Side-chain replacements in a minibinder against a Rhizobium thioredoxin

The starting design was a helical minibinder of 94 residues that had no reliably predicted position on its target, a thiol-disulfide isomerase/thioredoxin from Rhizobium. All structures and binding outcomes here were predicted by computation, and none was measured in an assay.

Target sequence: MVDLKIGDPAPSIIDVGWVRGRPLETFQPGNVYILAFLTATRGGCAEIMPHLVQLQEKYRTDGLEVIGIVIKRPTTAAAARVYVNAWLNQTCPNLNFRVGVDFTGQIHSLWMDPIHSVVPYSFVLDRGGKVASVHPIDLDDVVWKALDEG

Starting binder sequence: PSEIDKKLRKYMKKEFDDMVKEVNKKFLPLIKSESLEDLYIKYFKEFFKLFDKAFKRFEKENGATGLDKVADAIFEELFLILAEKVEKKYEKLN

Backbone model:
Amino acid sequence: MVDLKIGDPAPSIIDVGWVRGRPLETFQPGNVYILAFLTATRGGCAEIMPHLVQLQEKYRTDGLEVIGIVIKRPTTAAAARVYVNAWLNQTCPNLNFRVGVDFTGQIHSLWMDPIHSVVPYSFVLDRGGKVASVHPIDLDDVVWKALDEG
Amino acid sequence: PSEIDKKLRKYMKKEFDDMVKEVNKKFLPLIKSESLEDLYIKYFKEFFKLFDKAFKRFEKENGATGLDKVADAIFEELFLILAEKVEKKYEKLN
């Protein structure tokens, strides 16, 4: 059972099925990351997606990279790509960050307890690839501090 | 699942055939001129609109609230059925 804590090295994101942005296989030293686990709800993610877009825009040149990982129910990889792509176009047409799909649930299970998963759920990584925060109450403040420490 | 969840699912499955007819009327003529990805986007947008109308009608007629998570699951299931049918026709004609 995963109990990821501040200071731990970030778990893998290998085998994410990318649908937006350039594929990313490893976290790059020098960048701060927000990694957000999402569901592709019919009504969209009214609160978190616009906030993430704003943060990516605000800190684009300071080394912030936002990553969305969509958790899908069991289905084929092709079907999941279709649904998530269409969902993003409907719900976040101004999307400006990487989004991928966790086809098997293996990525999700490396980062958090899948039995007690609450989604959306976010992690902030520092410039050294270490967890700086786990599901922070004040995402803006945590991100700003992580960017400033480097 | 609750009785209202089962009733919603049965209702939306009945509405599905009419929604498919409506979206196909608009976008199936584009099958030879649009990419499959662009077709999916157009189908999703219109299917979402029709689904939402039917869902809101169901809620009103049944005095029901709190069904969004169930509706989201039903929407995903039905849209993926539609998307599969569109893909099969796309491959046959292109």

Each candidate was made from the running best, initially the starting design, and compared with it. Replacements always refer to the binder, and target residues are identified as such.

1. The binder was changed by F44R, in helix 2, where the unsettled starting pose left the phenylalanine without identifiable partners. What followed was a predicted impairment of binding. This candidate could not be placed reliably either, so contacts did not explain the result, and the starting design was retained.

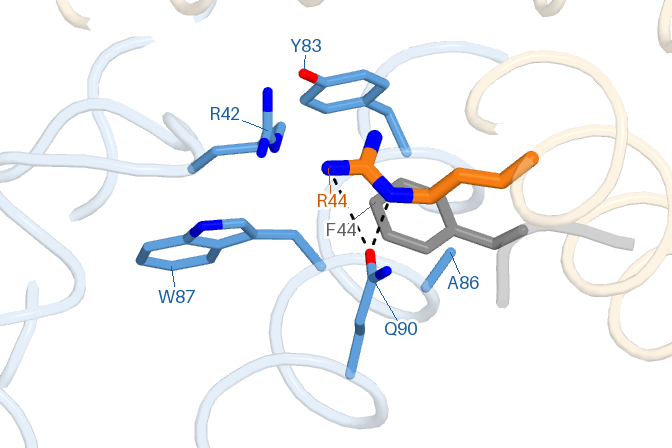
F44R is shown with the old side chain in gray, the new one in orange, and target R42, Y83, A86, W87 and Q90 in blue. Dashes in these pictures mark polar contacts in a single prediction; the text follows the consensus of the predictions, so the two can differ.

2. I41A shortened another helix 2 side chain whose partners could not be assigned. Modelled binding moved sharply upward, and this candidate became the running best. The binder now took a definite position, although A41 made no consistent target contact. The bulkier isoleucine may have obstructed docking or altered helix packing, but the contacts did not establish a cause.

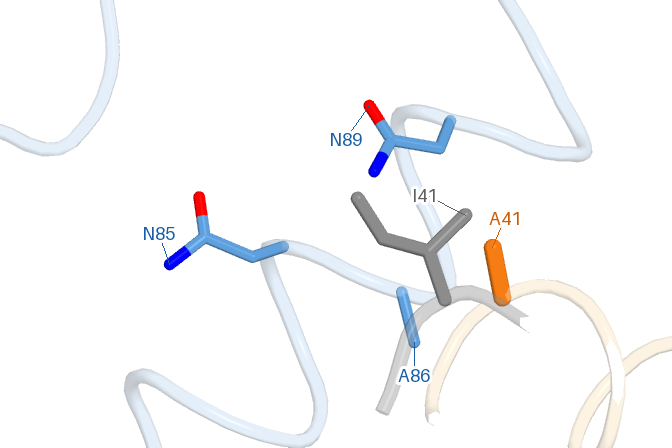
I41A is shown with target N85, A86 and N89.

3. A71I and E76S came together in helix 3. A71 had grazed target R42, while E76 had formed a salt bridge with target R73 and rested against target Y83. The pair was predicted to be far inferior to the running best, and the pose became uncertain. Losing the glutamate's charge was a plausible cause, though the added bulk at 71 could also have mattered.

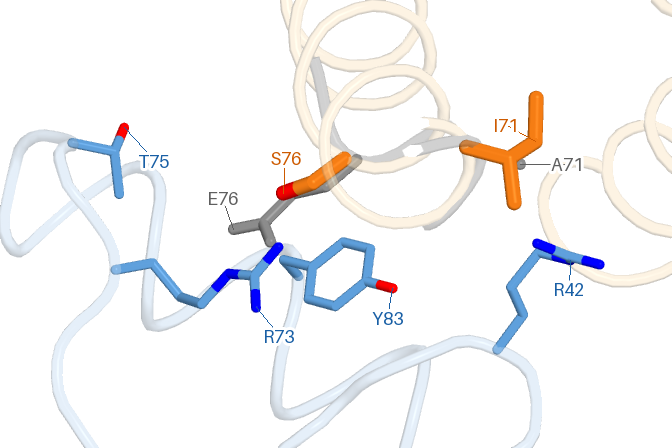
E76S and A71I are overlaid on the earlier design's pose, with target R42, R73, T75 and Y83.

4. A73E and E77D altered two helix 3 residues that had lacked consistent target contacts. The computed result was improved binding, and both were carried forward. Binder E73 lay against target R73 and made a backbone hydrogen bond with it, D77 formed a salt bridge with the same arginine, and E76 gained one with target K72. The acidic cluster probably suited this basic loop, but neither replacement could be credited alone.

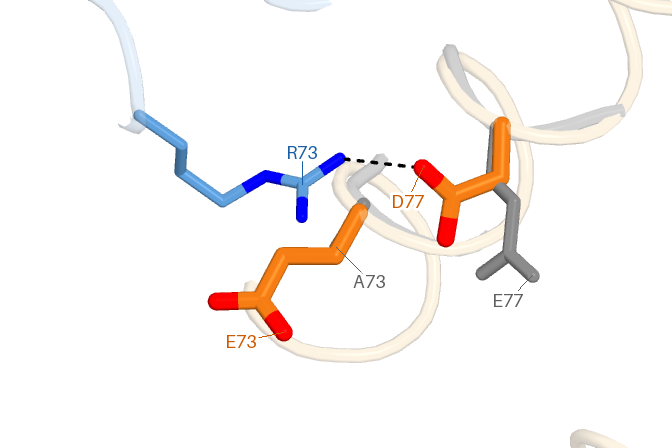
A73E and E77D are shown with target R73.

5. L80D put an acid in place of a helix 3 leucine that had leaned on target A79. The binder was now expected to bind far less readily. D80 formed a salt bridge with target K72, F48 reached target Q90, and E76 settled against target K72 and R73, but F79 lost target A86. The added contacts apparently could not repay the cost of putting a charge beside a nonpolar patch.

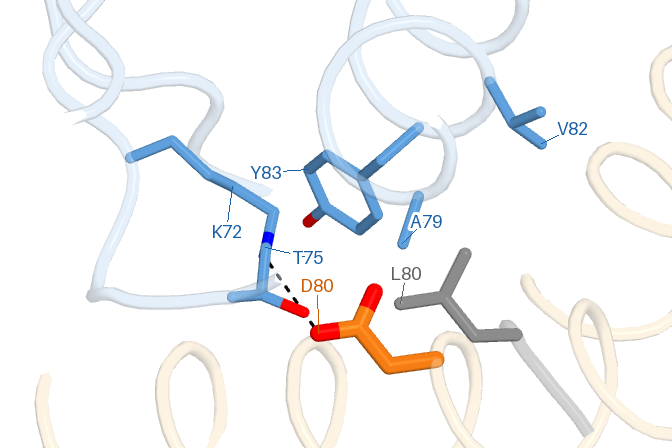
L80D is shown with target K72, T75, A79, V82 and Y83.

6. A83L enlarged a helix 3 alanine that had only brushed target V82. With it in place, predicted binding fell steeply. The leucine made fuller contact with that valine, so the contacts alone did not explain the loss. One possibility was that a large side chain here strained the fit between the helices.

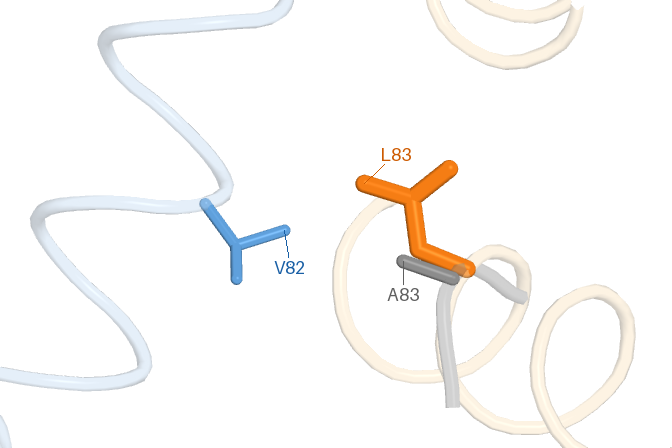
A83L is shown with target V82.

7. The binder was changed by E37Q, at a helix 2 position in marginal contact with target R20 and N89. No net effect on binding was predicted, and the replacement was not kept. The glutamine skimmed target N85 and N89, suggesting that the negative charge mattered little at this edge of the interface.

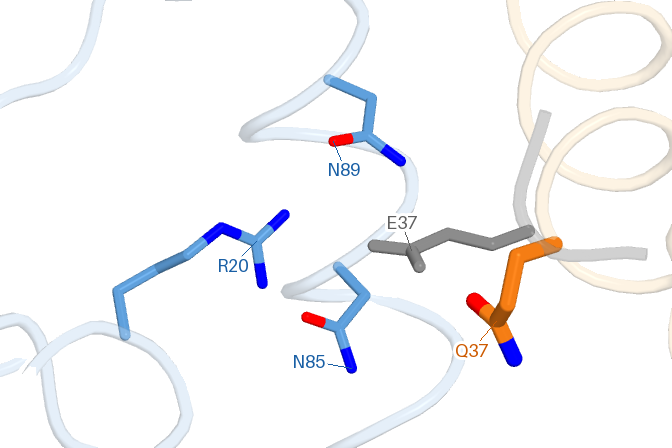
E37Q is shown with target R20, N85 and N89.

8. F55D removed a helix 2 ring that had just reached target R42. Modelled binding moved neither appreciably up nor down, and the running best was unchanged. The aspartate found no lasting target partner. The ring presumably contributed little to binding, and an acid near an arginine did not guarantee a salt bridge.

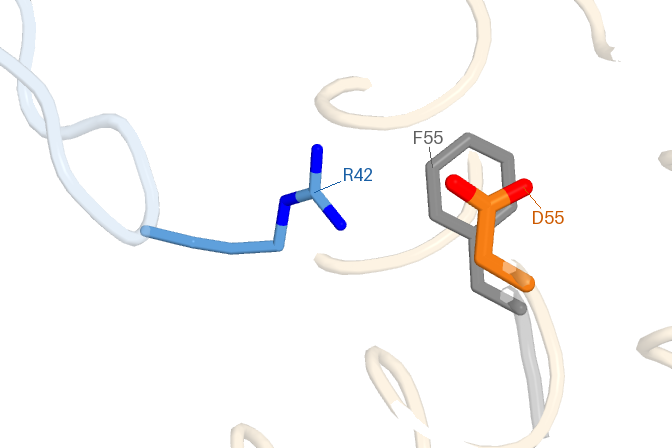
F55D is shown with target R42.

9. L30N was combined with L80D. L30, in helix 1, had made no regular target contact, whereas L80 had rested on target A79. This candidate was predicted to be far inferior to the running best and could not be placed with confidence. L80D had been damaging alone and may have sufficed here, leaving the effect of L30N unknown.

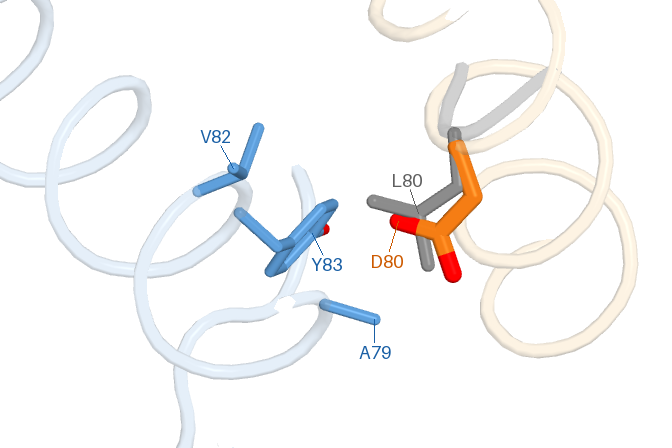
L80D is overlaid on the earlier design's pose, with target A79, V82 and Y83.

10. E73D and F75K were paired in helix 3. Binder E73 had met target R73 through packing and a backbone hydrogen bond, and F75 had lain against target R42 and Y83. The computed result was severely impaired binding, with no dependable pose. Lysine would remove an aromatic surface and bring positive charge near target R42, a likely penalty, though shortening E73 may have contributed.

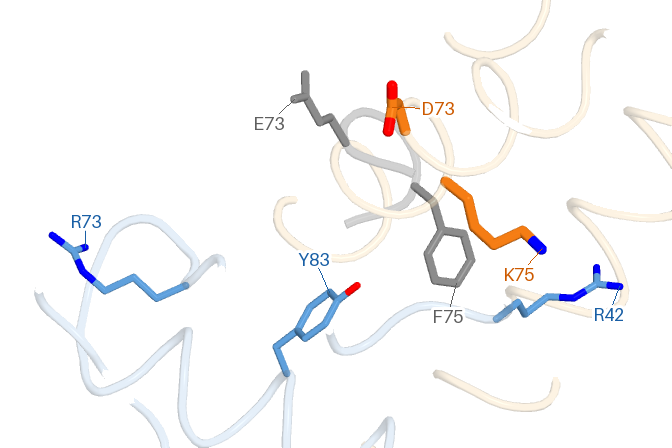
F75K and E73D are shown with target R42, R73 and Y83.

11. E37W and D72L exchanged two acids for hydrophobic residues. E37 had lightly touched target R20 and N89, while D72, in helix 3, had contacted target T41 and formed a salt bridge with target R42. The binder was expected to bind much less readily, and its position became uncertain. The lost charge pair, the bulky tryptophan, or both could have been responsible.

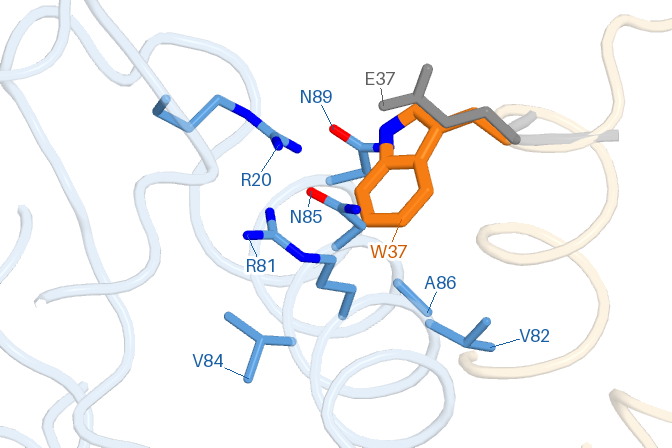
E37W is overlaid on the earlier design's pose, with target residues including R20, V82, N85 and N89.

12. Y40M replaced a helix 2 tyrosine that had sat against target V82. With methionine in place, predicted binding fell. M40 kept no steady hold on the target, suggesting that the broad, rigid ring covered the valine in a way that a flexible chain did not.

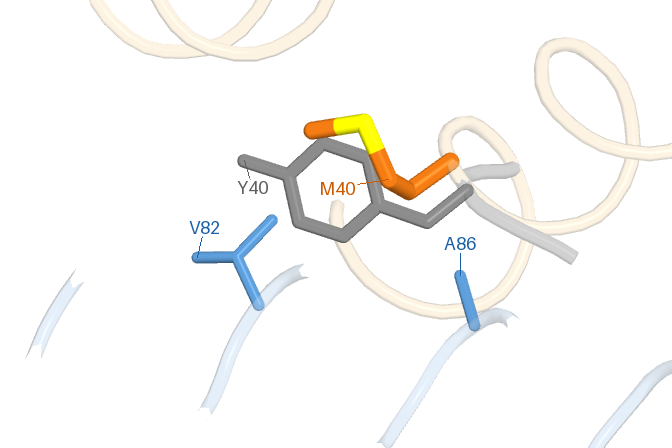
Y40M is shown with target V82 and A86.

13. The binder was changed by F79V, at a helix 3 ring that had pressed against target Y83 and A86. A large predicted impairment followed, and no reliable pose remained. Valine was probably too short to fill the same space, and its branched shape is also less favorable in a helix.

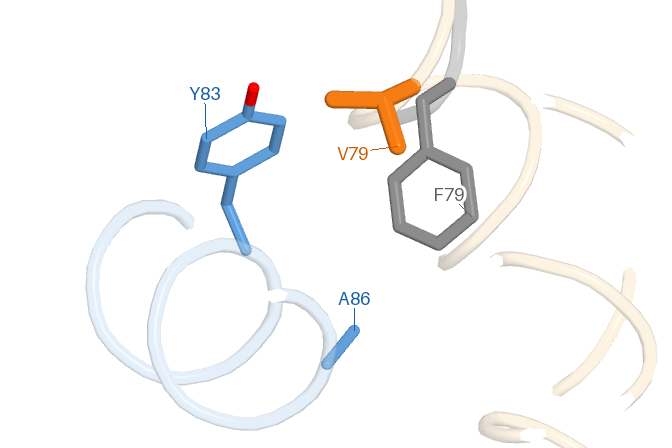
F79V is overlaid on the earlier design's pose, with target Y83 and A86.

14. D52L replaced a helix 2 aspartate that had formed a salt bridge with target R42. Modelled binding moved downward. The leucine made no persistent target contact, and binder F51 and F75 both lost their packing against the arginine. The aspartate may therefore have held target R42 where the rings could reach it, besides balancing its charge.

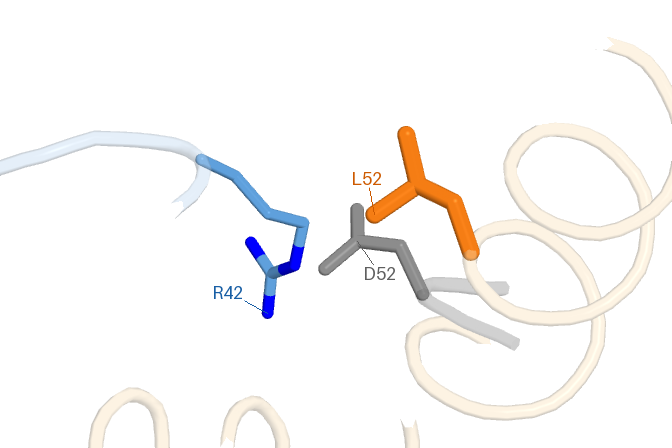
D52L is shown with target R42.

15. F51E and F75Y altered two rings that had flanked target R42, with F75 also touching target Y83. The candidate was predicted to be far inferior to the running best. E51 formed a salt bridge with the arginine and F48 reached target Q90, but Y75 only grazed the arginine and no longer met target Y83. A new charge pair seemingly could not replace the aromatic packing, although the two replacements were not separated.

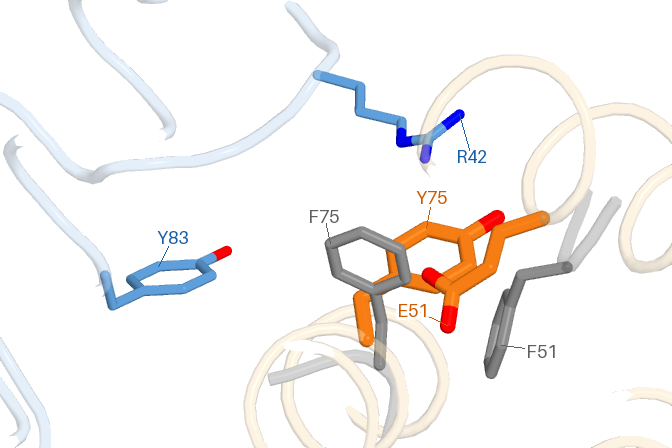
F75Y and F51E are shown with target R42 and Y83.

16. F44G removed a helix 2 side chain that, in the running best, had nestled among target Y83, A86, W87 and Q90. The computed result was greatly impaired binding, and the pose was no longer dependable. Glycine probably left a gap and loosened the helix. Since arginine had also fared worse here, the position appeared to favor a large nonpolar ring.

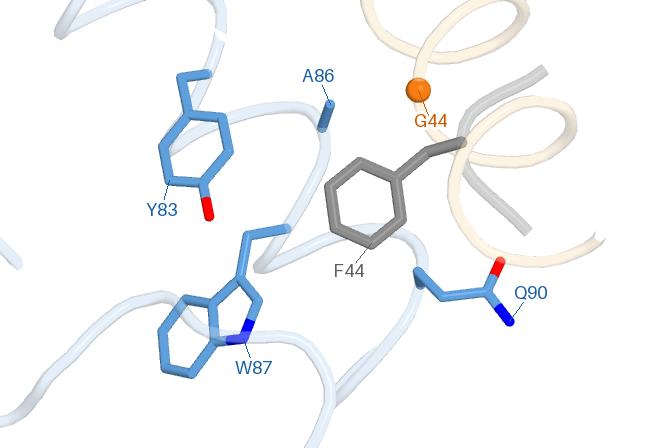
F44G is shown with target Y83, A86, W87 and Q90.

17. F48Q put an amide in place of a helix 2 ring that had rested against target R42. The binder was now expected to bind more readily, and it became the running best. Q48 preserved the packing and added a hydrogen bond to the backbone of target R42. Loops often leave backbone groups available for bonding, and glutamine probably benefited from one that phenylalanine could not use.

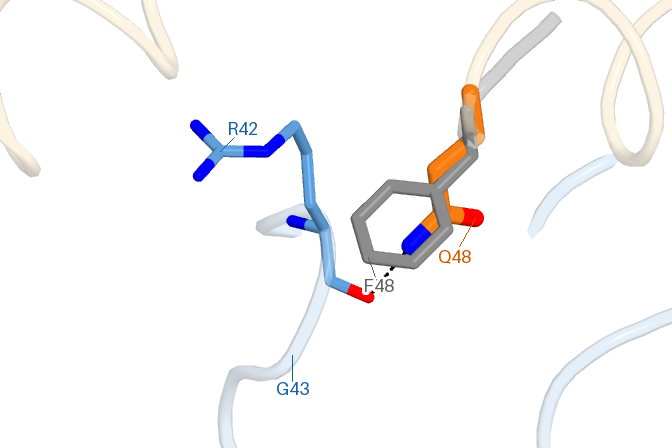
F48Q is shown with target R42 and G43.

18. F51Q and F75E replaced the ring at 51, which had contacted target R42, and the ring at 75, which had contacted target R42 and Y83. With both in place, predicted binding fell sharply. E75 formed a salt bridge with the arginine, but Q51 had no stable partner. Binder Q48 lost its hydrogen bond and D68 its salt bridge to target R42, while K45 parted from target Q90. Removing the rings together probably disturbed the wider network around the arginine.

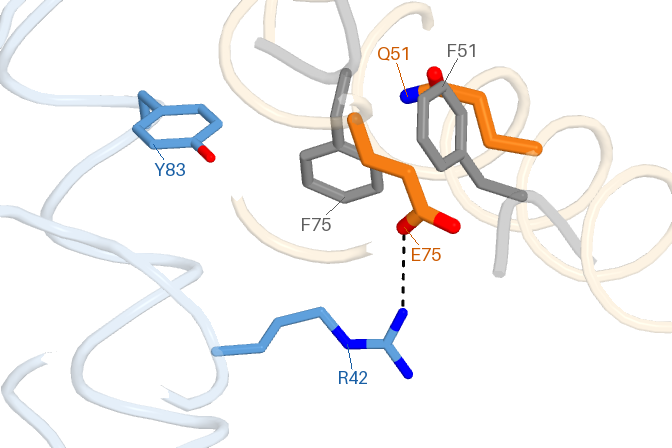
F75E and F51Q are shown with target R42 and Y83.

The best design overall was candidate 17, which carried I41A, F48Q, A73E and E77D. It was predicted to bind far better than the starting design, with a confidently modelled interface.

Final binder sequence: PSEIDKKLRKYMKKEFDDMVKEVNKKFLPLIKSESLEDLYAKYFKEFQKLFDKAFKRFEKENGATGLDKVADEIFEDLFLILAEKVEKKYEKLN

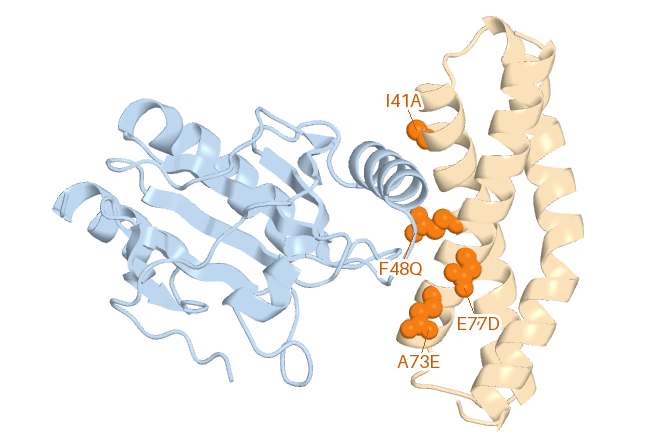
The whole final complex is shown with the target in pale blue, the binder in pale orange, and side chains that differ from the start as orange spheres.

The predictions favored a binder whose helices 2 and 3 served three parts of the target. Against the target helix bearing A79, V82, Y83, A86 and W87, they favored large, mostly nonpolar side chains: binder Y40, F44, F79 and L80. Nearby, at binder positions 41 and 83, alanine did far better than the larger residue it was compared with.

Around target R42, the favored arrangement mixed rings and polar groups. Binder F51 and F75 supplied packing, D52, D68 and D72 supplied salt bridges, and Q48 bonded to the backbone. At target K72 and R73, the predictions favored the acidic set of binder E73, E76 and D77. The evidence for binder positions 51, 72, 73, 75, 76 and 77 came from paired replacements, and that for 68 from contacts alone, so their individual roles were less certain.

The changes to avoid, according to the predictions, were shrinking or charging the nonpolar anchors, adding bulk at the two alanines, and removing acids that faced the target's basic loops. Every candidate that traded nonpolar packing for a new salt bridge was predicted to bind far worse.